# Nanobody design against a Chloroflexota nucleotidyltransferase domain-containing protein

The target is a nucleotidyltransferase domain-containing protein from a Chloroflexota bacterium, possibly a single domain of it.

Target sequence: MPMMFRFAEQRRKLLEEEFLRIAGEMRTLGAIRFWAAGDLAADRVGPDSDLDLVVVHETDAPFRHRSDFFTSHLRPTVGVRFTVYTPRELEEFEETDLFLRHSLRLSTPVEV

Starting nanobody (VHH): EVQLVESGGGLVQAGGSLRLSCVASGITLSNNIMAWYRQPPGNERDWVATIWRDVSLYADSVKGRFTVSRDNAKNTLYLQMNSLEPEDTATYYCWDYASKIWGQGTLVTVSS

Co-folded model of the target and the binder:
Amino acid sequence: MPMMFRFAEQRRKLLEEEFLRIAGEMRTLGAIRFWAAGDLAADRVGPDSDLDLVVVHETDAPFRHRSDFFTSHLRPTVGVRFTVYTPRELEEFEETDLFLRHSLRLSTPVEV
Amino acid sequence: EVQLVESGGGLVQAGGSLRLSCVASGITLSNNIMAWYRQPPGNERDWVATIWRDVSLYADSVKGRFTVSRDNAKNTLYLQMNSLEPEDTATYYCWDYASKIWGQGTLVTVSS
Repeated sequence: MPMMFRFAEQRRKLLEEEFLRIAGEMRTLGAIRFWAAGDLAADRVGPDSDLDLVVVHETDAPFRHRSDFFTSHLRPTVGVRFTVYTPRELEEFEETDLFLRHSLRLSTPVEV
Repeated sequence: EVQLVESGGGLVQAGGSLRLSCVASGITLSNNIMAWYRQPPGNERDWVATIWRDVSLYADSVKGRFTVSRDNAKNTLYLQMNSLEPEDTATYYCWDYASKIWGQGTLVTVSS
């Protein structure tokens, strides 16, 4: 197999493995639901792709600070972006947020 | 409705091997995160292995001895158990993260 395909395939497996590790911790962190988005969900992982995760979590924290909770507790070994919604926000924005809708078309949510 | 049905359990001597099956209906397994758990007699249900796409994770106690796999054409999840020990005695359950459905379980007894 050509070396270029091995780098992308290697990156994809690293992202998939990290996703599974994170999935195993989500109940402990109080997540309600989560799914992959971005390059992994679209099956377009390249050598520089990061892991994009959407998480549903009950929190009073401002939107821009919510990812820090997950990053600090999970200590990801690859680049990971957490986009965190409350259950109410998910219901409110699901119909109008095109990015959120697109991510749900690409991934089956994990129920915690 | 989603149903998961485990089979393949039985009595086996230590050092032996056994393959468990979990047949799914009402869902398509191919992109779901699926797991095996086990409940030793008189104890809580413990995680054994998880599979998603091309990757899998294992509890430390079974690494190198157990292999999780799936056959998408048969909509079936497998657990190959090698080098069985008496401590592996338990009722084994499959679990679907998307629907949060358990199977009924299959009993594995490992004699010394």

The site comprises a helical face from K13 to A23, strand residue A36, a patch from L40 to D43, and the C-terminal stretch from L106 to V112. Numbering is sequential along each chain and follows no antibody scheme. All structures are models, and every binding outcome is a prediction drawn from them. Each candidate modifies the baseline, the best design so far.

## S56R/L57W

The S56R/L57W variant shows poorer predicted binding. In the starting CDR2, L57 rests against target L20 and R21, while S56 only grazes L20. The candidate has no reliable pose, and neither edit can be blamed individually.

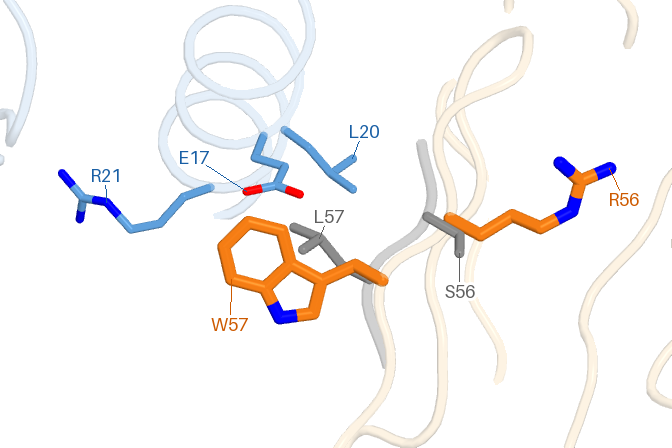
S56R/L57W, with old side chains gray, new ones orange, and target E17, L20 and R21 blue. Throughout, dashed lines are the polar contacts of just the one model drawn; only those that persist from model to model count as bonds in the text.

## D54S

If D54S is applied, binding is predicted to go down. Binder D54 forms a salt bridge with target R12 but lies near the like-charged E16. Serine gives no dependable pose, so removing that repulsion appears insufficient in this background.

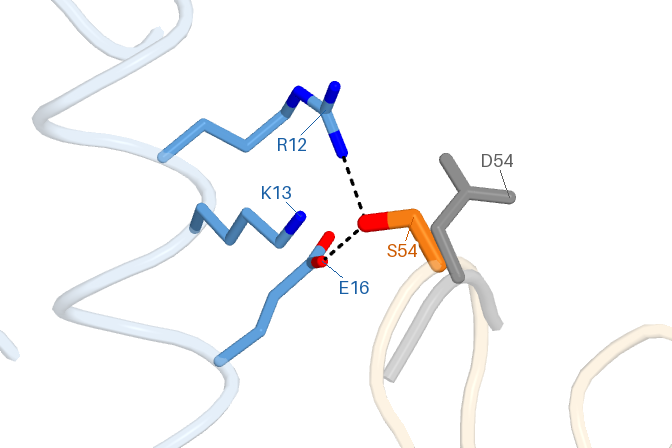
D54S beside target R12, K13 and E16.

## Y97E

With Y97E in place, modelled binding is weaker than for the baseline. In CDR3, Y97 lies against target V110 and shares a backbone hydrogen bond with E111. The variant cannot be placed confidently; an acid probably suits neither the nonpolar valine nor the neighboring glutamate.

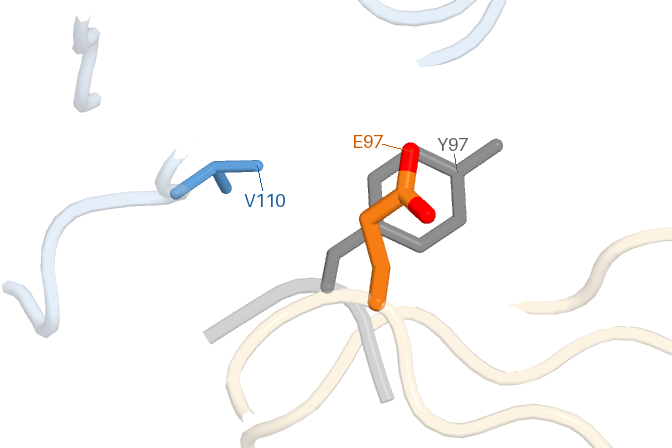
Y97E beside target V110.

## R53Q

R53Q is predicted to make the nanobody a poorer binder. R53 in CDR2 packs against target E16, forms a salt bridge with it, and hydrogen-bonds to the L40 backbone. Glutamine yields no reliable pose, plausibly because the positive charge is gone.

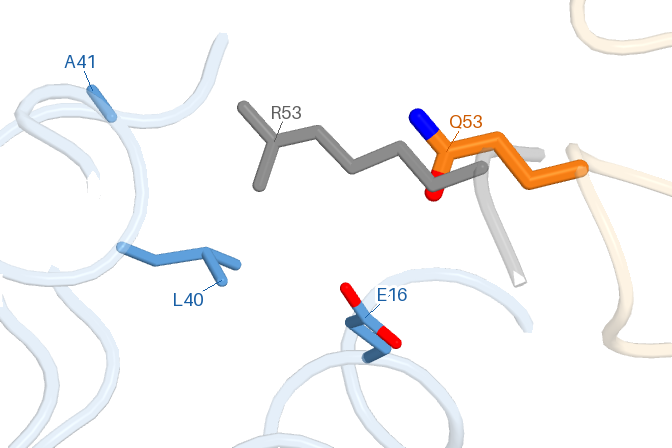
R53Q beside target E16, L40 and A41.

## R53L/D54G/L57R/K100R

The R53L/D54G/L57R/K100R variant shows poorer computed binding, so the starting design remains the baseline. The edits remove the CDR2 charges paired with target E16 and R12, replace the leucine on L20 and R21, and alter the CDR3 lysine that meets E111 and V112. The pose is uncertain and the effects cannot be separated.

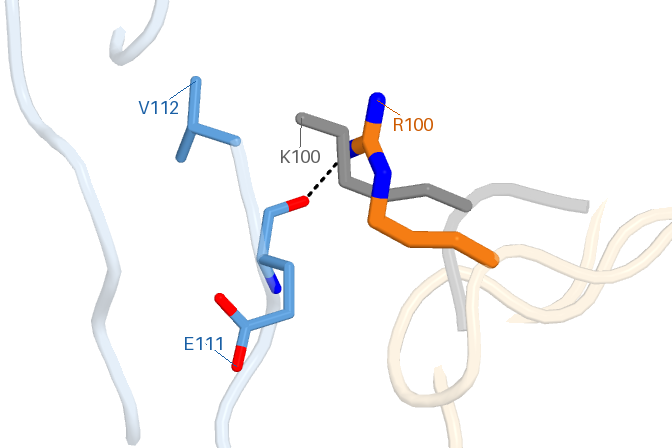
K100R beside target E111 and V112.

## N32H/D54S/L57R/Y97W

If N32H/D54S/L57R/Y97W is applied, predicted binding goes up, and this becomes the baseline. H32 in CDR1 packs against target T108, which asparagine only brushed. Binder S54 exchanges the R12 salt bridge for a hydrogen bond to target E16, and R57 keeps the contacts with L20 and R21. Binder W97 reaches target A23 as well as V110, though the backbone bond to E111 is lost. Binder W52 and R53 also gain packing on A36 and L40, respectively.

Broader packing may explain the gain, but no edit is isolated. D54S, unfavorable alone, is carried forward with the others.

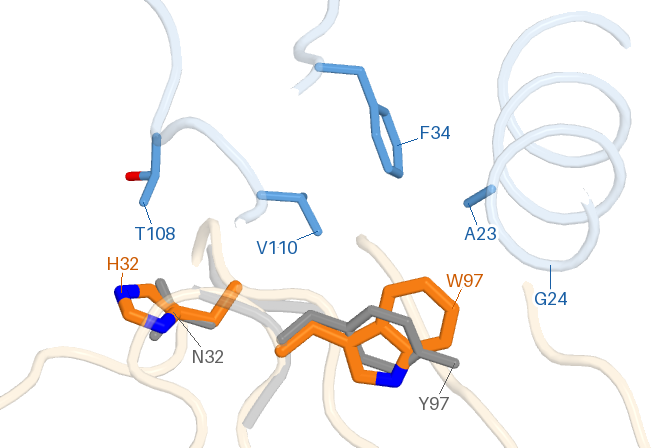
N32H and Y97W among target A23, G24, F34, T108 and V110.

## S54H/V55A

With S54H/V55A in place, predicted binding is stronger, and both edits are kept. Binder H54 still hydrogen-bonds to target E16 and adds packing and a backbone hydrogen bond there. The smaller A55 leaves target K13 but retains E16, E17 and L20. A closer fit around E16 may outweigh the loss of binder R53's salt bridges to E16 and D43.

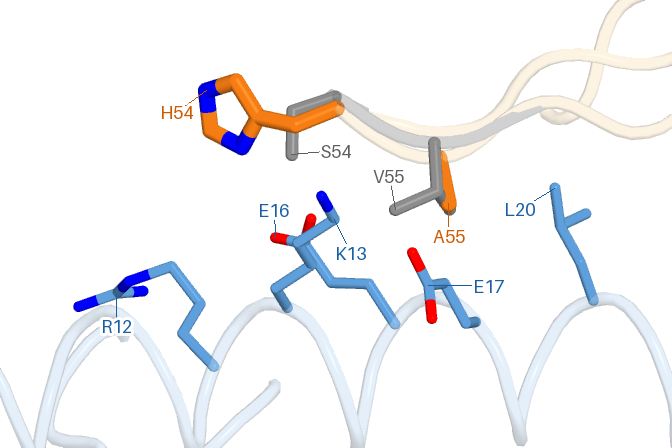
S54H/V55A along target R12, K13, E16, E17 and L20.

## W52L/R53K

Against the baseline, W52L/R53K is predicted to leave a far poorer binder. W52 in CDR2 spans target E16, F19, L20, A36 and L40, while R53 bonds to the L40 backbone. No dependable pose emerges. Hydrophobicity and charge are preserved, which suggests that size and shape matter at one or both positions.

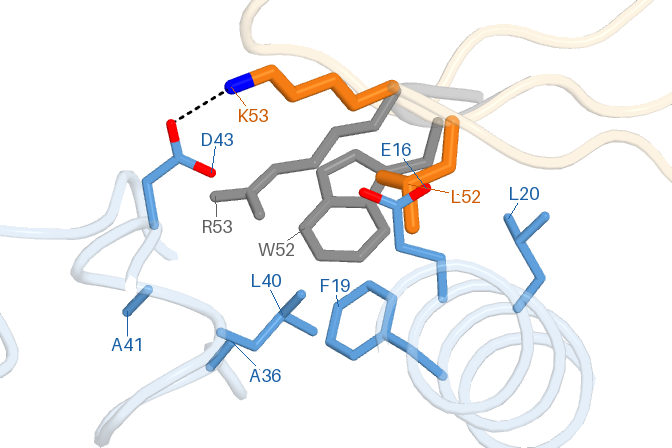
W52L/R53K among target E16, F19, L20, A36, L40, A41 and D43.

## S30R

The S30R variant shows better predicted binding and becomes the baseline. S30 in CDR1 has no consistent partner, whereas arginine forms a salt bridge with target D43. Binder R53 also regains its bridge to D43. The long cationic side chain probably helps by reaching an acid that serine cannot.

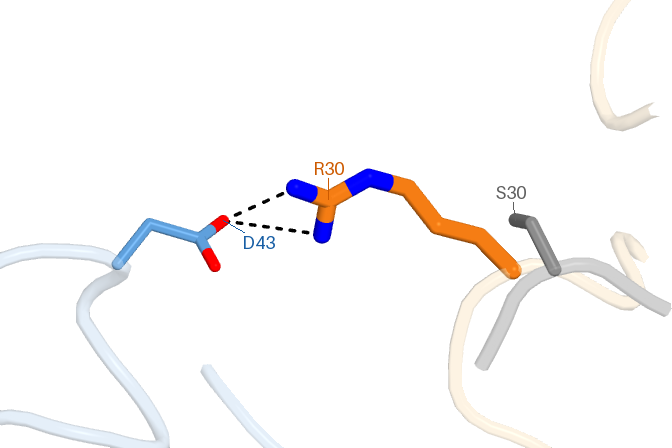
S30R beside target D43.

## W52Y/R53Y

If W52Y/R53Y is applied, binding is expected to fall sharply. Binder Y52 keeps target E16, F19 and L40 and trades A36 for L20. Y53 still touches E16 but loses the L40 hydrogen bond and the D43 salt bridge, and binder R30 loses D43 too. These polar losses are a likely cause, although the smaller ring at 52 may contribute.

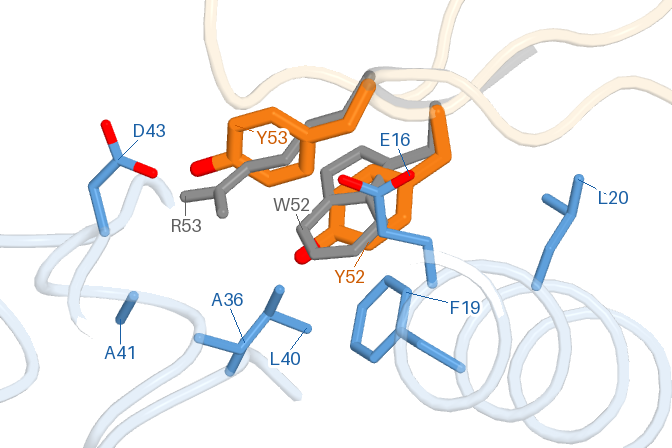
W52Y/R53Y among target E16, F19, L20, A36, L40, A41 and D43.

## H54S/A98S

With H54S/A98S in place, modelled binding is stronger, and both edits join the baseline. Binder S54 gives up histidine's packing on target E16 but keeps the hydrogen bonding. S98 in CDR3, like alanine, only skims the target's C-terminal loop, while neighboring W97 gains a hydrogen bond to the E111 backbone. That bond may help, but neither edit can take sole credit.

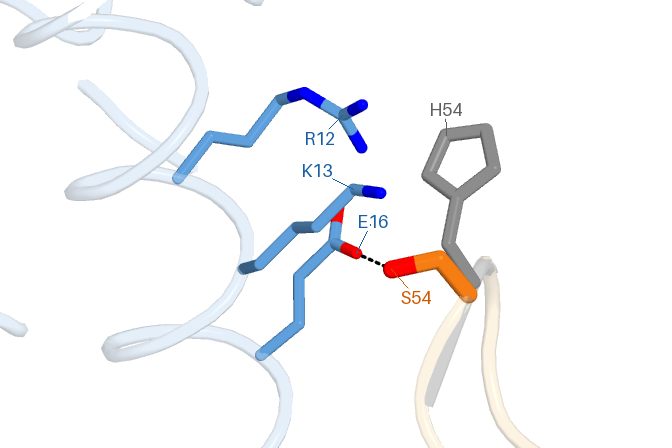
H54S beside target R12, K13 and E16.

## W52H

W52H is predicted to leave a much poorer binder, with no reliable pose. The baseline tryptophan covers target E16, F19, A36 and L40. This edit isolates position 52 and suggests that a smaller, more polar ring cannot fill this largely hydrophobic patch.

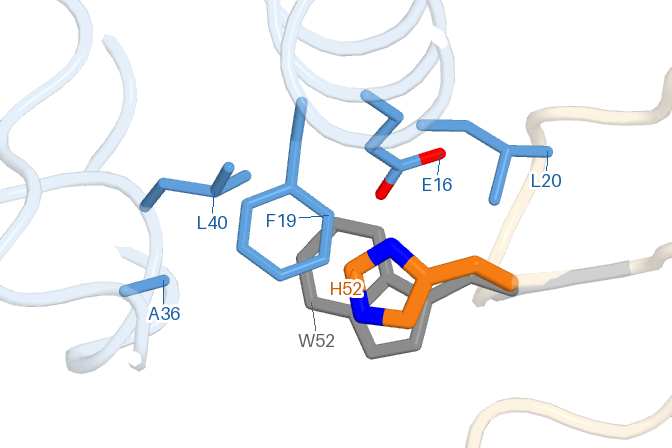
W52H laid onto the baseline's pose, with target E16, F19, L20, A36 and L40.

## S56W/R57W

The S56W/R57W variant shows far poorer predicted binding. Binder S56 is marginal to target L20, while R57 lies along L20 and R21. Adjacent tryptophans may be too bulky against this helix, though the pose is too uncertain to confirm it.

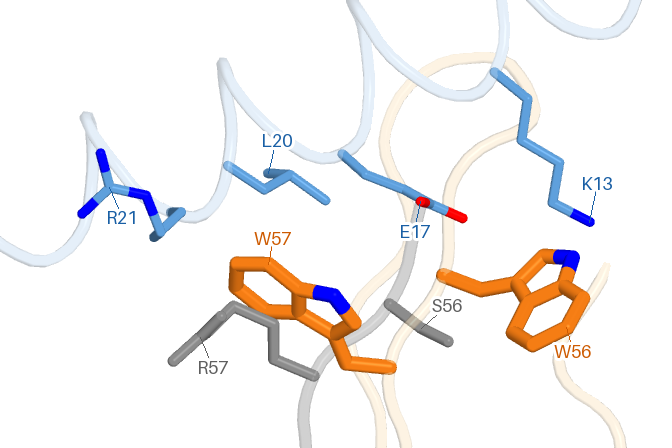
S56W/R57W along target K13, E17, L20 and R21.

## I33L

If I33L is applied, computed binding goes up, and the edit is kept. In CDR1, I33 contacts target F19, F34 and V110, whereas leucine retains only V110. Binder W97 loses its packing on A23 and F34, and its bond to the E111 backbone now comes from its own backbone. Binder S98 gains a hydrogen bond to the P109 backbone. The packing changes do not explain the gain; better alignment of CDR3 with the target's C-terminal loop might.

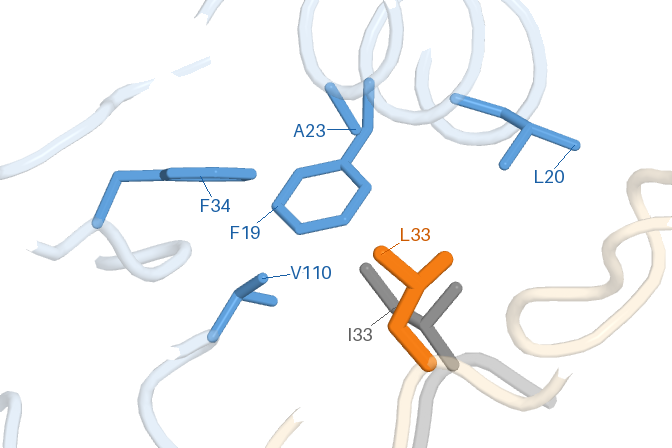
I33L among target F19, L20, A23, F34 and V110.

## R30Y/L33K

With R30Y/L33K in place, predicted binding is far weaker than for the baseline. Binder Y30 offers target D43 a hydrogen bond in place of a salt bridge. K33 touches target L20 and A23 as well as V110, but brings a charge among nonpolar side chains. Either change could be costly despite the added contacts.

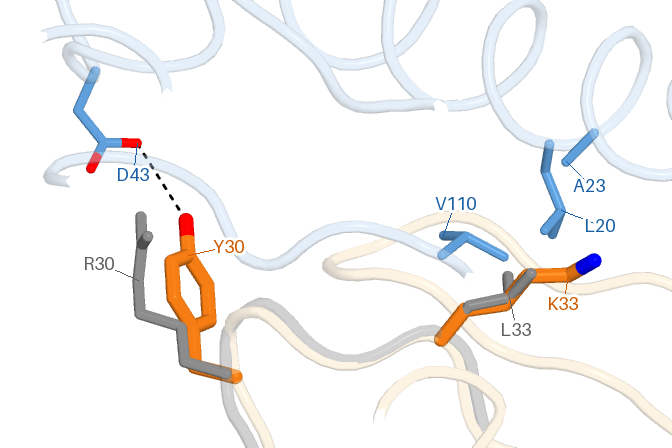
R30Y/L33K beside target L20, A23, D43 and V110.

## R30K/N31I/W52L/S56E

Against the baseline, R30K/N31I/W52L/S56E is predicted to leave a far poorer binder. It replaces the arginine paired with target D43 and the tryptophan over F19, A36 and L40. Binder N31 only brushes L106 and T108, as S56 does L20. No dependable pose results. Given W52H, losing the tryptophan is the likeliest cause, though it is not isolated here.

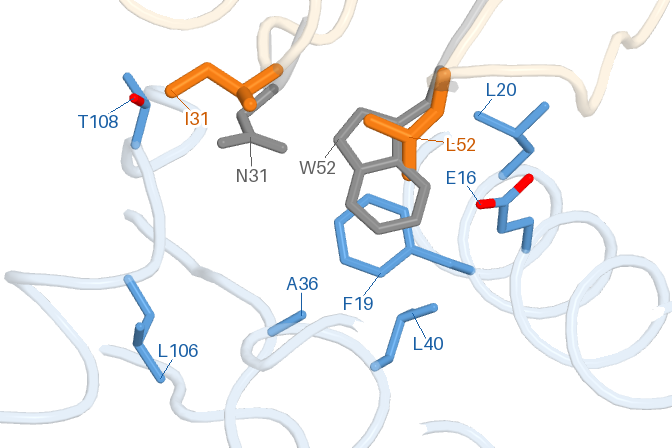
N31I and W52L among target E16, F19, L20, A36, L40, L106 and T108.

## S30R/N32H/I33L/D54S/V55A/L57R/Y97W/A98S

The best design overall is the baseline reached with I33L. It is predicted to bind far better than the start, and its interface is modelled with confidence.

Final sequence: EVQLVESGGGLVQAGGSLRLSCVASGITLRNHLMAWYRQPPGNERDWVATIWRSASRYADSVKGRFTVSRDNAKNTLYLQMNSLEPEDTATYYCWDWSSKIWGQGTLVTVSS

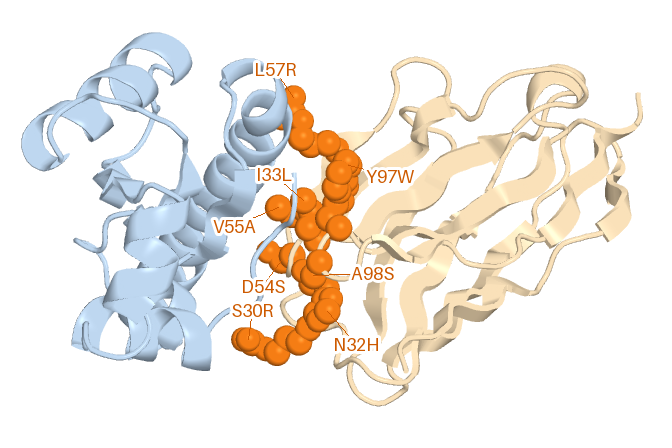
The final complex, with the target pale blue, the binder pale orange, and side chains that differ from the start as orange spheres.

## What this target wants from a binder

The predictions favor tryptophan at binder position 52, over target F19, A36 and L40, and arginines at 30 and 53 to pair with D43. Along the target helix, they favor a neutral hydrogen-bonding residue at 54 facing E16, though its value depends on the other edits. The best design also has a small alanine at 55 and a long, flexible arginine at 57 against L20 and R21.

At the target's C-terminal loop, the favored arrangement puts binder L33 and W97 on V110, H32 on T108 and K100 on E111, with W97 and S98 hydrogen-bonding to the target backbone. Among the retained edits, only S30R and I33L show a predicted benefit as single changes.

The predictions argue against replacing binder W52 or R53 and against an acid at 97. With less certainty, because those edits come in combinations, they also disfavor a charge at 33, bulky or charged residues at 56, and tryptophan at 57.